# Side chains at a nanobody interface with a SinR family protein

The target, a bacterial SinR family protein or one domain of it: MAVYIISYDLNKQKNYPALYDAIKSAGTNWCHPMDSTWLVVSSATSSVIRDHIARAMDKDDSLLVCKVAKGDSAWRGLSQQVSDWLKANL

The starting binder, a nanobody: EVQLVESGGGLVQAGESLRLSCAASGSTSRIRLVGWYRQPPGKQREGVAAIDSDGKTNYAESVKGRFAISKANAKNTVYLQMNSLRPEDTAVYYCKVWSDVPDYWGQGTQVTVSS

Folding the sequences together gives this model.
Amino acid sequence: MAVYIISYDLNKQKNYPALYDAIKSAGTNWCHPMDSTWLVVSSATSSVIRDHIARAMDKDDSLLVCKVAKGDSAWRGLSQQVSDWLKANL
Amino acid sequence: EVQLVESGGGLVQAGESLRLSCAASGSTSRIRLVGWYRQPPGKQREGVAAIDSDGKTNYAESVKGRFAISKANAKNTVYLQMNSLRPEDTAVYYCKVWSDVPDYWGQGTQVTVSS
């Protein structure tokens, strides 16, 4: 299991429930700390995760999926719930 | 935590209207999206409508033009105006909050539309 950071830009009005469901189902655990940034825990590769999420996006939308190295992360201005999630998974 | 209180369900005749309310309290700054799902008798829960923090809305095809989702930010309350109700709209309606982590569900409110 690895942690992936996911970031996107949407160019048109979007079906956000469908996009959010796709992101969450790309992994077994998730966190949505900022409007267009998610973290997911997944056994899949970045390309598999990208393709899965892209089904809920338009062709002109942007998507980035990167594997996160554990043990070196820092944050500020996030909720206590997000902070607890990050401590548990990063 | 986020707590959700739903209201406005009931029994109505086909063609009538109802307005559902979902009042959120607690850690409401964590909310990304609020919406409504419904579970018809003997069927799986399905999405109905959603509204984000910017007021952008999304609707299931079956309710477009009849239902309207809106919000009152000062009250942390989201409304679902349901017009031209049909018997197939009969369901338990659930408020859902997508937060940063986790998601939250309301207890559900029954809407029954008789012919």

Residues are numbered sequentially along each chain, not by an antibody scheme. The site includes target helix residues Y16, P17, Y20, D21, K24, Q81, V82 and W85, strand residues W30 to H32 and W38, and loops around N15, D35 and S79. The binder reaches it with its three CDR loops.

Nothing here is measured in a lab: structures and outcomes alike are computed. Each round changes the current lead, initially the starting binder, and is compared with it.

## CDR3 and CDR2 at the edges of the site

Round 1. In which direction does D103I push predicted binding?

Prediction: Sharply downward. In CDR3, D103 forms a salt bridge with target K24 and rests against target W30. Isoleucine cannot pair with a charge, and the variant has no reliable pose. The starting design may depend on that bridge, and it remains the current lead.

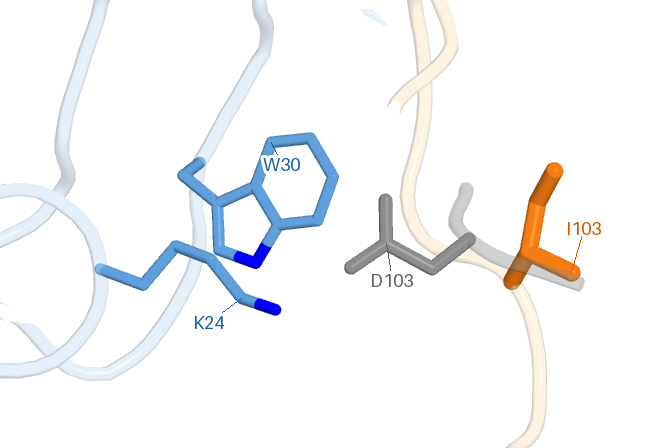
D103I beside target K24 and W30, with the old side chain gray, the new one orange and target residues blue. Dashes in these pictures mark polar contacts in a single prediction; a bond that most other predictions lack is treated as absent in the text.

Round 2. Is K56E+N58D+V101G bad news for predicted binding?

Prediction: Yes, binding suffers badly. In CDR2, K56 grazes target Q13 and N58 lies against target N15. In CDR3, V101 nestles among target C31, Q81, V82 and W85. The variant cannot be placed with confidence. Glycine would leave that largely nonpolar patch uncovered, but the two new acids may also contribute.

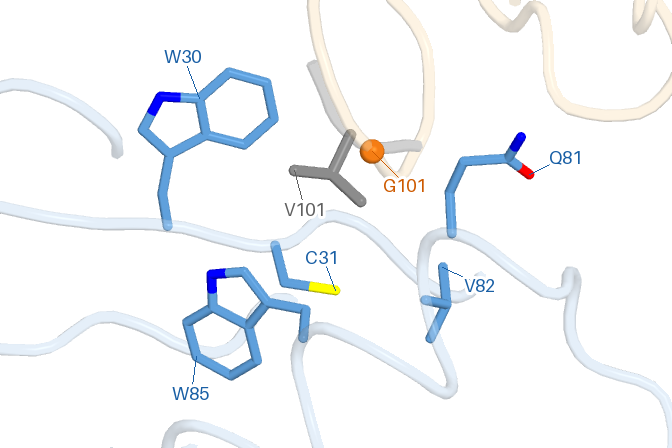
V101G, laid onto the earlier design's pose, with target W30, C31, Q81, V82 and W85.

Round 3. If we make V101M+D103I, do we lose predicted affinity?

Prediction: Yes, it falls steeply. Methionine keeps position 101 hydrophobic, but the bridge to target K24 is again removed and no dependable pose emerges. D103I alone already does this, so we learn little about methionine.

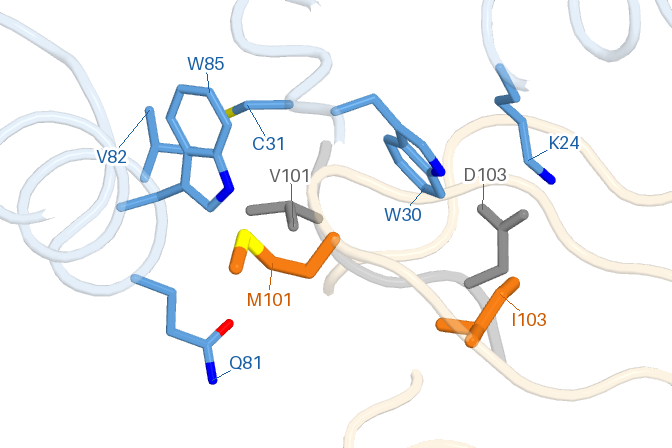
V101M+D103I near target K24, W30, V82 and W85.

Round 4. Does D54N+K56D+V101M sacrifice predicted binding strength?

Prediction: No, strength improves. Binder D56 forms a salt bridge with target K14, which the old lysine would tend to repel. M101 keeps contact with target Q81, V82 and W85 and trades C31 for W30. Position 54 in CDR2 has no steady partner before or after. The new bridge is a plausible cause, but no change is isolated. All three enter the current lead.

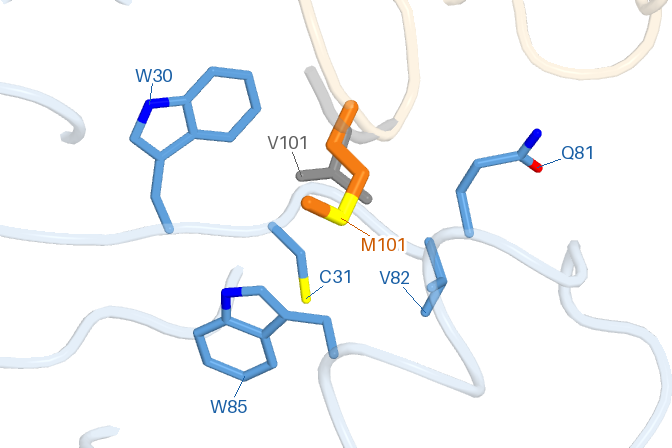
V101M among target W30, C31, Q81, V82 and W85.

## CDR1 and the target loop after H32

Round 5. Which way does R32L+D56I push predicted binding?

Prediction: Far downward. In CDR1, R32 hydrogen-bonds to the backbone of target H32 and P33 and lies against H32 and M34. Leucine's side chain cannot make those bonds, and isoleucine at 56 cannot bridge to target K14. Either loss might explain why the variant has no trustworthy pose.

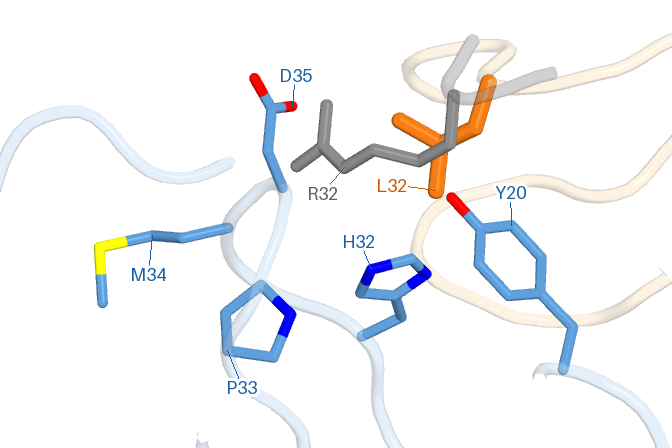
R32L beside target H32, P33, M34 and D35.

Round 6. Is R32T+N58I bad news for predicted binding?

Prediction: Yes, very bad. Binder T32 still touches target H32 but loses the backbone bonds, while I58 keeps the contact with target N15. Binder R30 leaves target S79 and Q81 for H32, M34 and D35, and binder A50 loses target P17. Threonine is probably too short for arginine's job, and R30 appears to fill in at a cost, though N58I may share the blame.

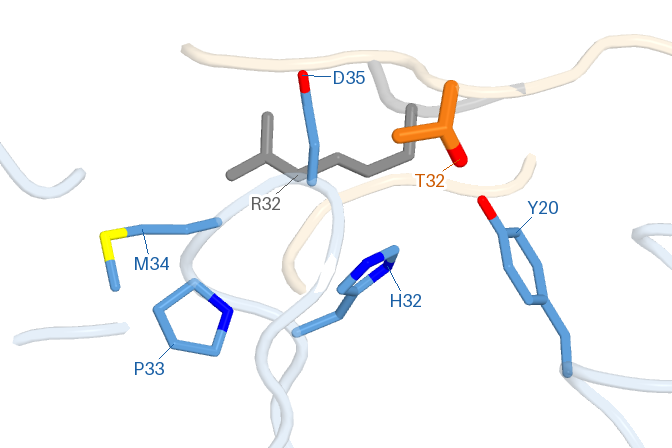
R32T beside target H32, P33, M34 and D35.

Round 7. If we make R30V+R32G, do we lose predicted affinity?

Prediction: Yes, a great deal. In the current lead, CDR1's R30 rests on target S79 and Q81 and hydrogen-bonds to Q81. Valine and glycine remove both arginines' reach and hydrogen-bonding groups, and no convincing pose remains. The lead from round 4 stands.

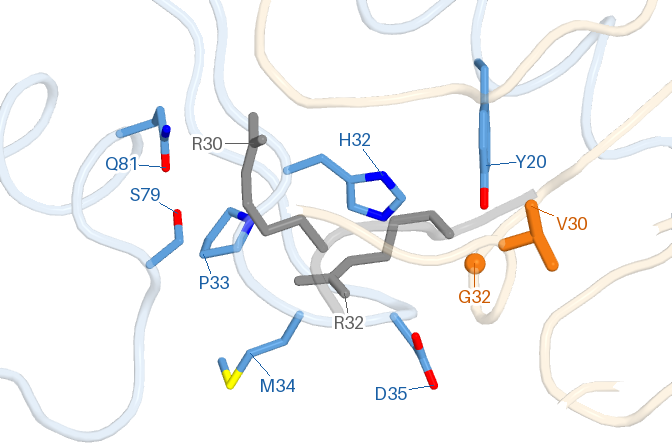
R30V+R32G, laid onto the earlier design's pose, with target H32, P33, S79 and Q81.

## Around target W30, Y16 and Y20

Round 8. Does P102A sacrifice predicted binding strength?

Prediction: No, strength improves. Proline and alanine at this CDR3 position both only brush target W30. Elsewhere, binder S53 gains a hydrogen bond to target D35, and M101 loses contact with W30. The local contacts do not explain the gain, though removing proline's backbone constraint may let the loop settle differently. A102 joins the current lead.

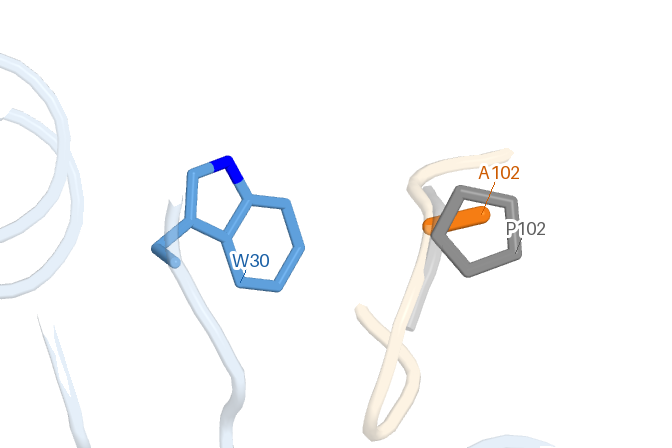
P102A next to target W30.

Round 9. In which direction does D52E push predicted binding?

Prediction: Nowhere; it stays about level. In CDR2, the longer glutamate keeps aspartate's contact with target Y16 and adds a hydrogen bond to target Y20. Binder R32 also gains Y20, and D56 gains Y16. However, E52 sits near the like charge of target D35, which may cancel the benefit. The current lead keeps D52.

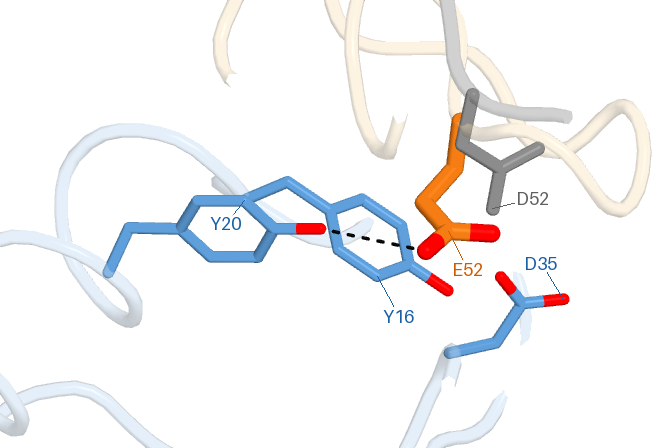
D52E with target Y16, Y20 and D35.

Round 10. Is R32Q+L33W bad news for predicted binding?

Prediction: Yes, binding suffers heavily. Binder L33, in CDR1, fits against target Y16, P17 and Y20, where tryptophan may be too bulky. Glutamine at 32 can donate hydrogen bonds but lacks arginine's length and charge. Without a credible pose, the two effects cannot be separated.

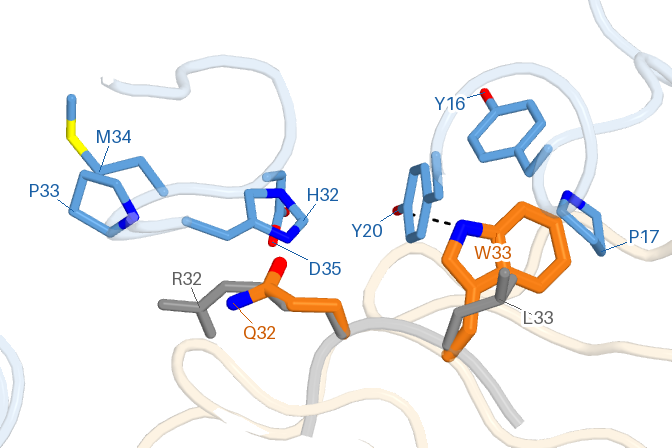
R32Q+L33W near target Y16, P17, Y20, H32 and P33.

Round 11. If we make D52E+D103I, do we lose predicted affinity?

Prediction: No, we gain it. Binder E52 again bonds to target Y20, now without the close approach to D35. I103 replaces the salt bridge with packing against target K24 and W30, where lysine's hydrocarbon stem and the indole ring suit a nonpolar partner. Binder R30 shifts from target Q81 to L78 and the backbone of G77, while D56 gives up target K14.

D52E alone is neutral on this same lead, so adding I103 makes the difference, whether or not it needs E52. Yet D103I is very costly in round 1. Perhaps the intervening changes let the interface do without the K24 bridge. Both changes enter the current lead.

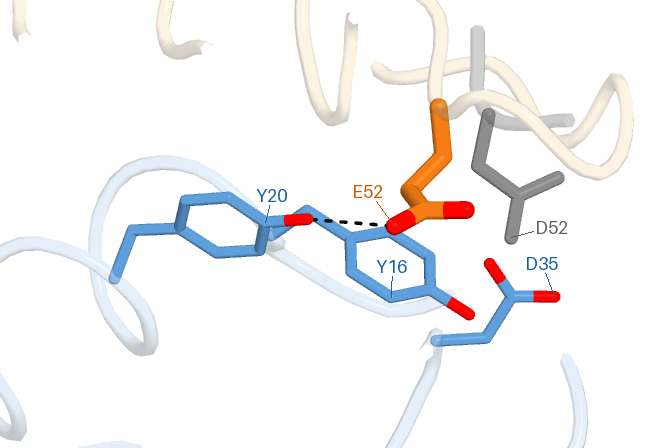
D52E with target Y16, Y20 and D35.

## The flanks of CDR1 and CDR3, and the CDR2 turn

Round 12. Does R30K+I103S sacrifice predicted binding strength?

Prediction: Yes, severely. Binder K30 keeps the positive charge but holds none of arginine's contacts with target G77, L78 and S79. S103 hydrogen-bonds to target K24 but gives up the packing on K24 and W30, and binder W98 loses target D21 and K24. Both flanks seem to loosen, so neither change can be singled out.

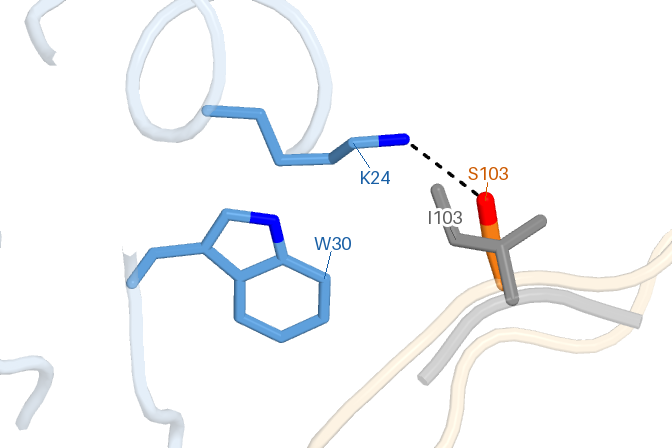
I103S beside target K24 and W30.

Round 13. Which way does E52D+N54K+A102G push predicted binding?

Prediction: Steeply downward. The shorter D52 loses the bond to target Y20 and only skims Y16. Binder N54 hydrogen-bonds to Y16 in the current lead, whereas K54 merely grazes target D35. Binder D56 loses Y16 as well. G102, like alanine, hardly meets target W30, but may make CDR3 too flexible. The weakened hold on the tyrosines is a likely contributor.

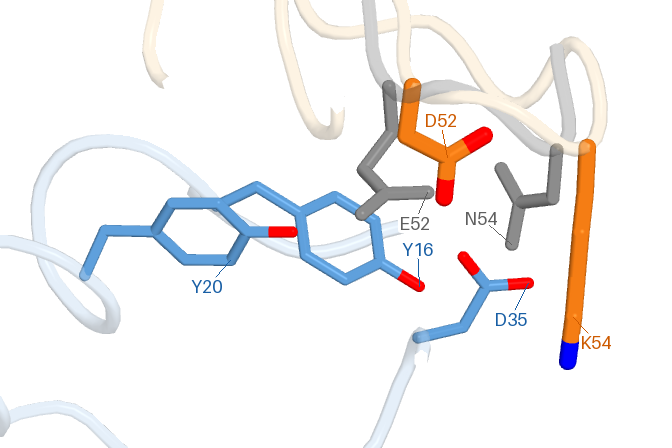
E52D+N54K with target Y16, Y20 and D35.

## The center of the site and the CDR3 tip

Round 14. Is R32S bad news for predicted binding?

Prediction: Yes, binding suffers, though less than with the earlier variants at 32. In the current lead, R32 touches target Y20, H32 and M34, bonds to the backbone of H32 and P33, and forms a salt bridge with D35. Serine hydrogen-bonds to Y20 and H32 but loses the backbone bonds and the bridge. Binder R30 also slips off target G77 and L78. This single change shows that arginine itself contributes, probably through reach and charge.

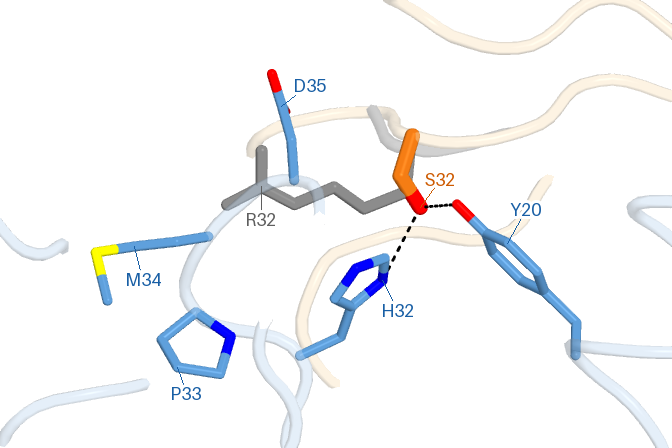
R32S with target Y20, H32, P33, M34 and D35.

Round 15. If we make N54D+D100G, do we lose predicted affinity?

Prediction: Yes, it drops sharply. In CDR3, D100 pairs backbone to backbone with target H32, hydrogen-bonds to S79 and rests on V82. Glycine removes the side chain and may unsettle that pairing. N54D puts a charge at the contact with target Y16, not far from the acidic D35. The variant's pose is too uncertain to show which matters more.

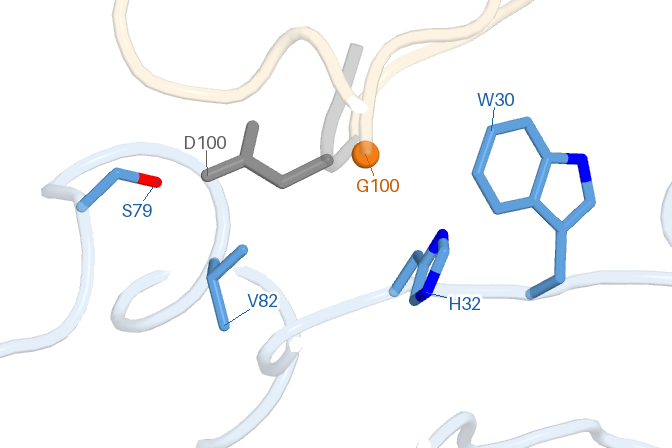
D100G, laid onto the earlier design's pose, with target W30, H32, S79 and V82.

Round 16. Does M101V sacrifice predicted binding strength?

Prediction: No, strength is roughly preserved. Valine keeps target Q81 and V82 but loses C31 and W85. Binder T28 gains a bond to Q81, while S53 loses its bond to target D35. Either hydrophobic residue appears adequate here, which cautions against crediting methionine for round 4. The current lead keeps M101.

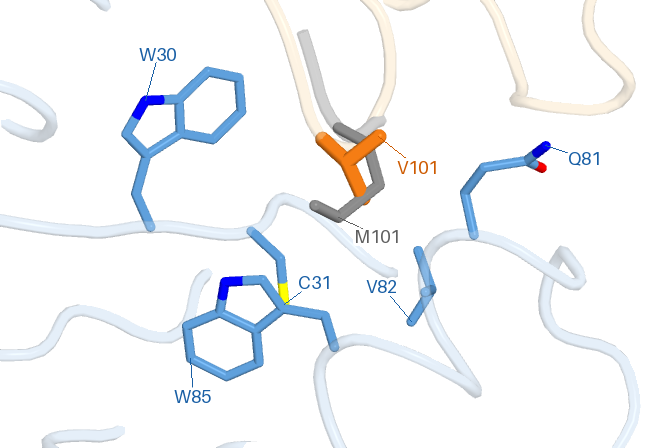
M101V among target C31, Q81, V82 and W85.

Round 17. In which direction does N54M+W98E+D100Q push predicted binding?

Prediction: Far downward. In CDR3, W98 spreads across target Y20, D21, K24, W30 and W38, whereas glutamate keeps only K24, with a salt bridge. Q100 retains the backbone pairing with target H32 and reaches P33 but loses S79. M54 trades the bond to target Y16 for contact with D35. Losing tryptophan's broad surface is probably costly, though it is not tested alone.

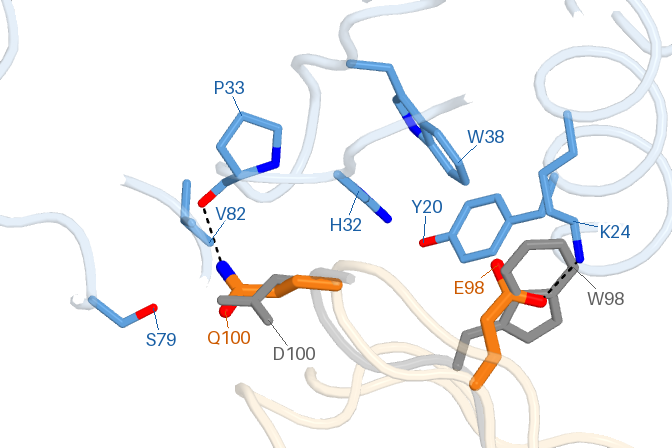
W98E+D100Q with target Y20, K24, H32, P33, W38 and S79.

## The whole interface

The best design is the lead from round 11, carrying D52E+D54N+K56D+V101M+P102A+D103I. It has a confidently modelled interface and is predicted to bind far better than the start.

Its sequence: EVQLVESGGGLVQAGESLRLSCAASGSTSRIRLVGWYRQPPGKQREGVAAIESNGDTNYAESVKGRFAISKANAKNTVYLQMNSLRPEDTAVYYCKVWSDMAIYWGQGTQVTVSS

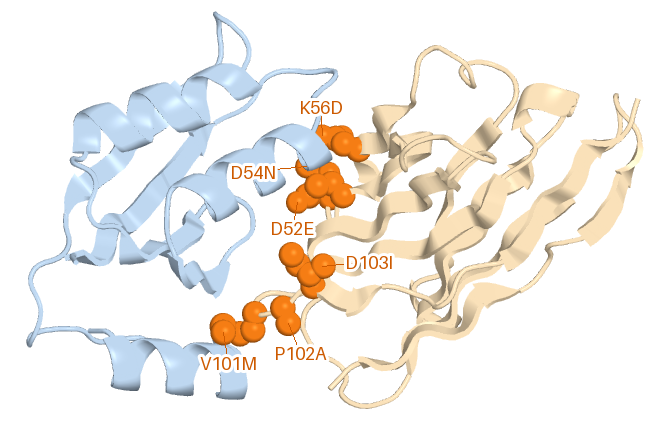
The final complex, with the target pale blue, the binder pale orange and side chains that differ from the start as orange spheres.

The predictions favor arginine at binder position 32, reaching the backbone of target H32 and P33 and the charge of D35. They also favor keeping R30 against target G77 to S79, L33 against Y16, P17 and Y20, W98 across the surface from Y20 to W38, and D100 beside H32 and S79, although these are changed only in combinations.

In CDR2, the favored arrangement offers hydrogen bonds to the target's tyrosines, from E52 to Y20 and from N54 and D56 to Y16. In CDR3, methionine or valine suits position 101, and alanine is preferred to proline at 102. Position 103 depends on context: the start favors aspartate paired with target K24, while the later design favors isoleucine against K24 and W30.

The predictions argue against shortening R32, against combinations that put glycine at 100 to 102, and against giving up broad packing for one polar contact.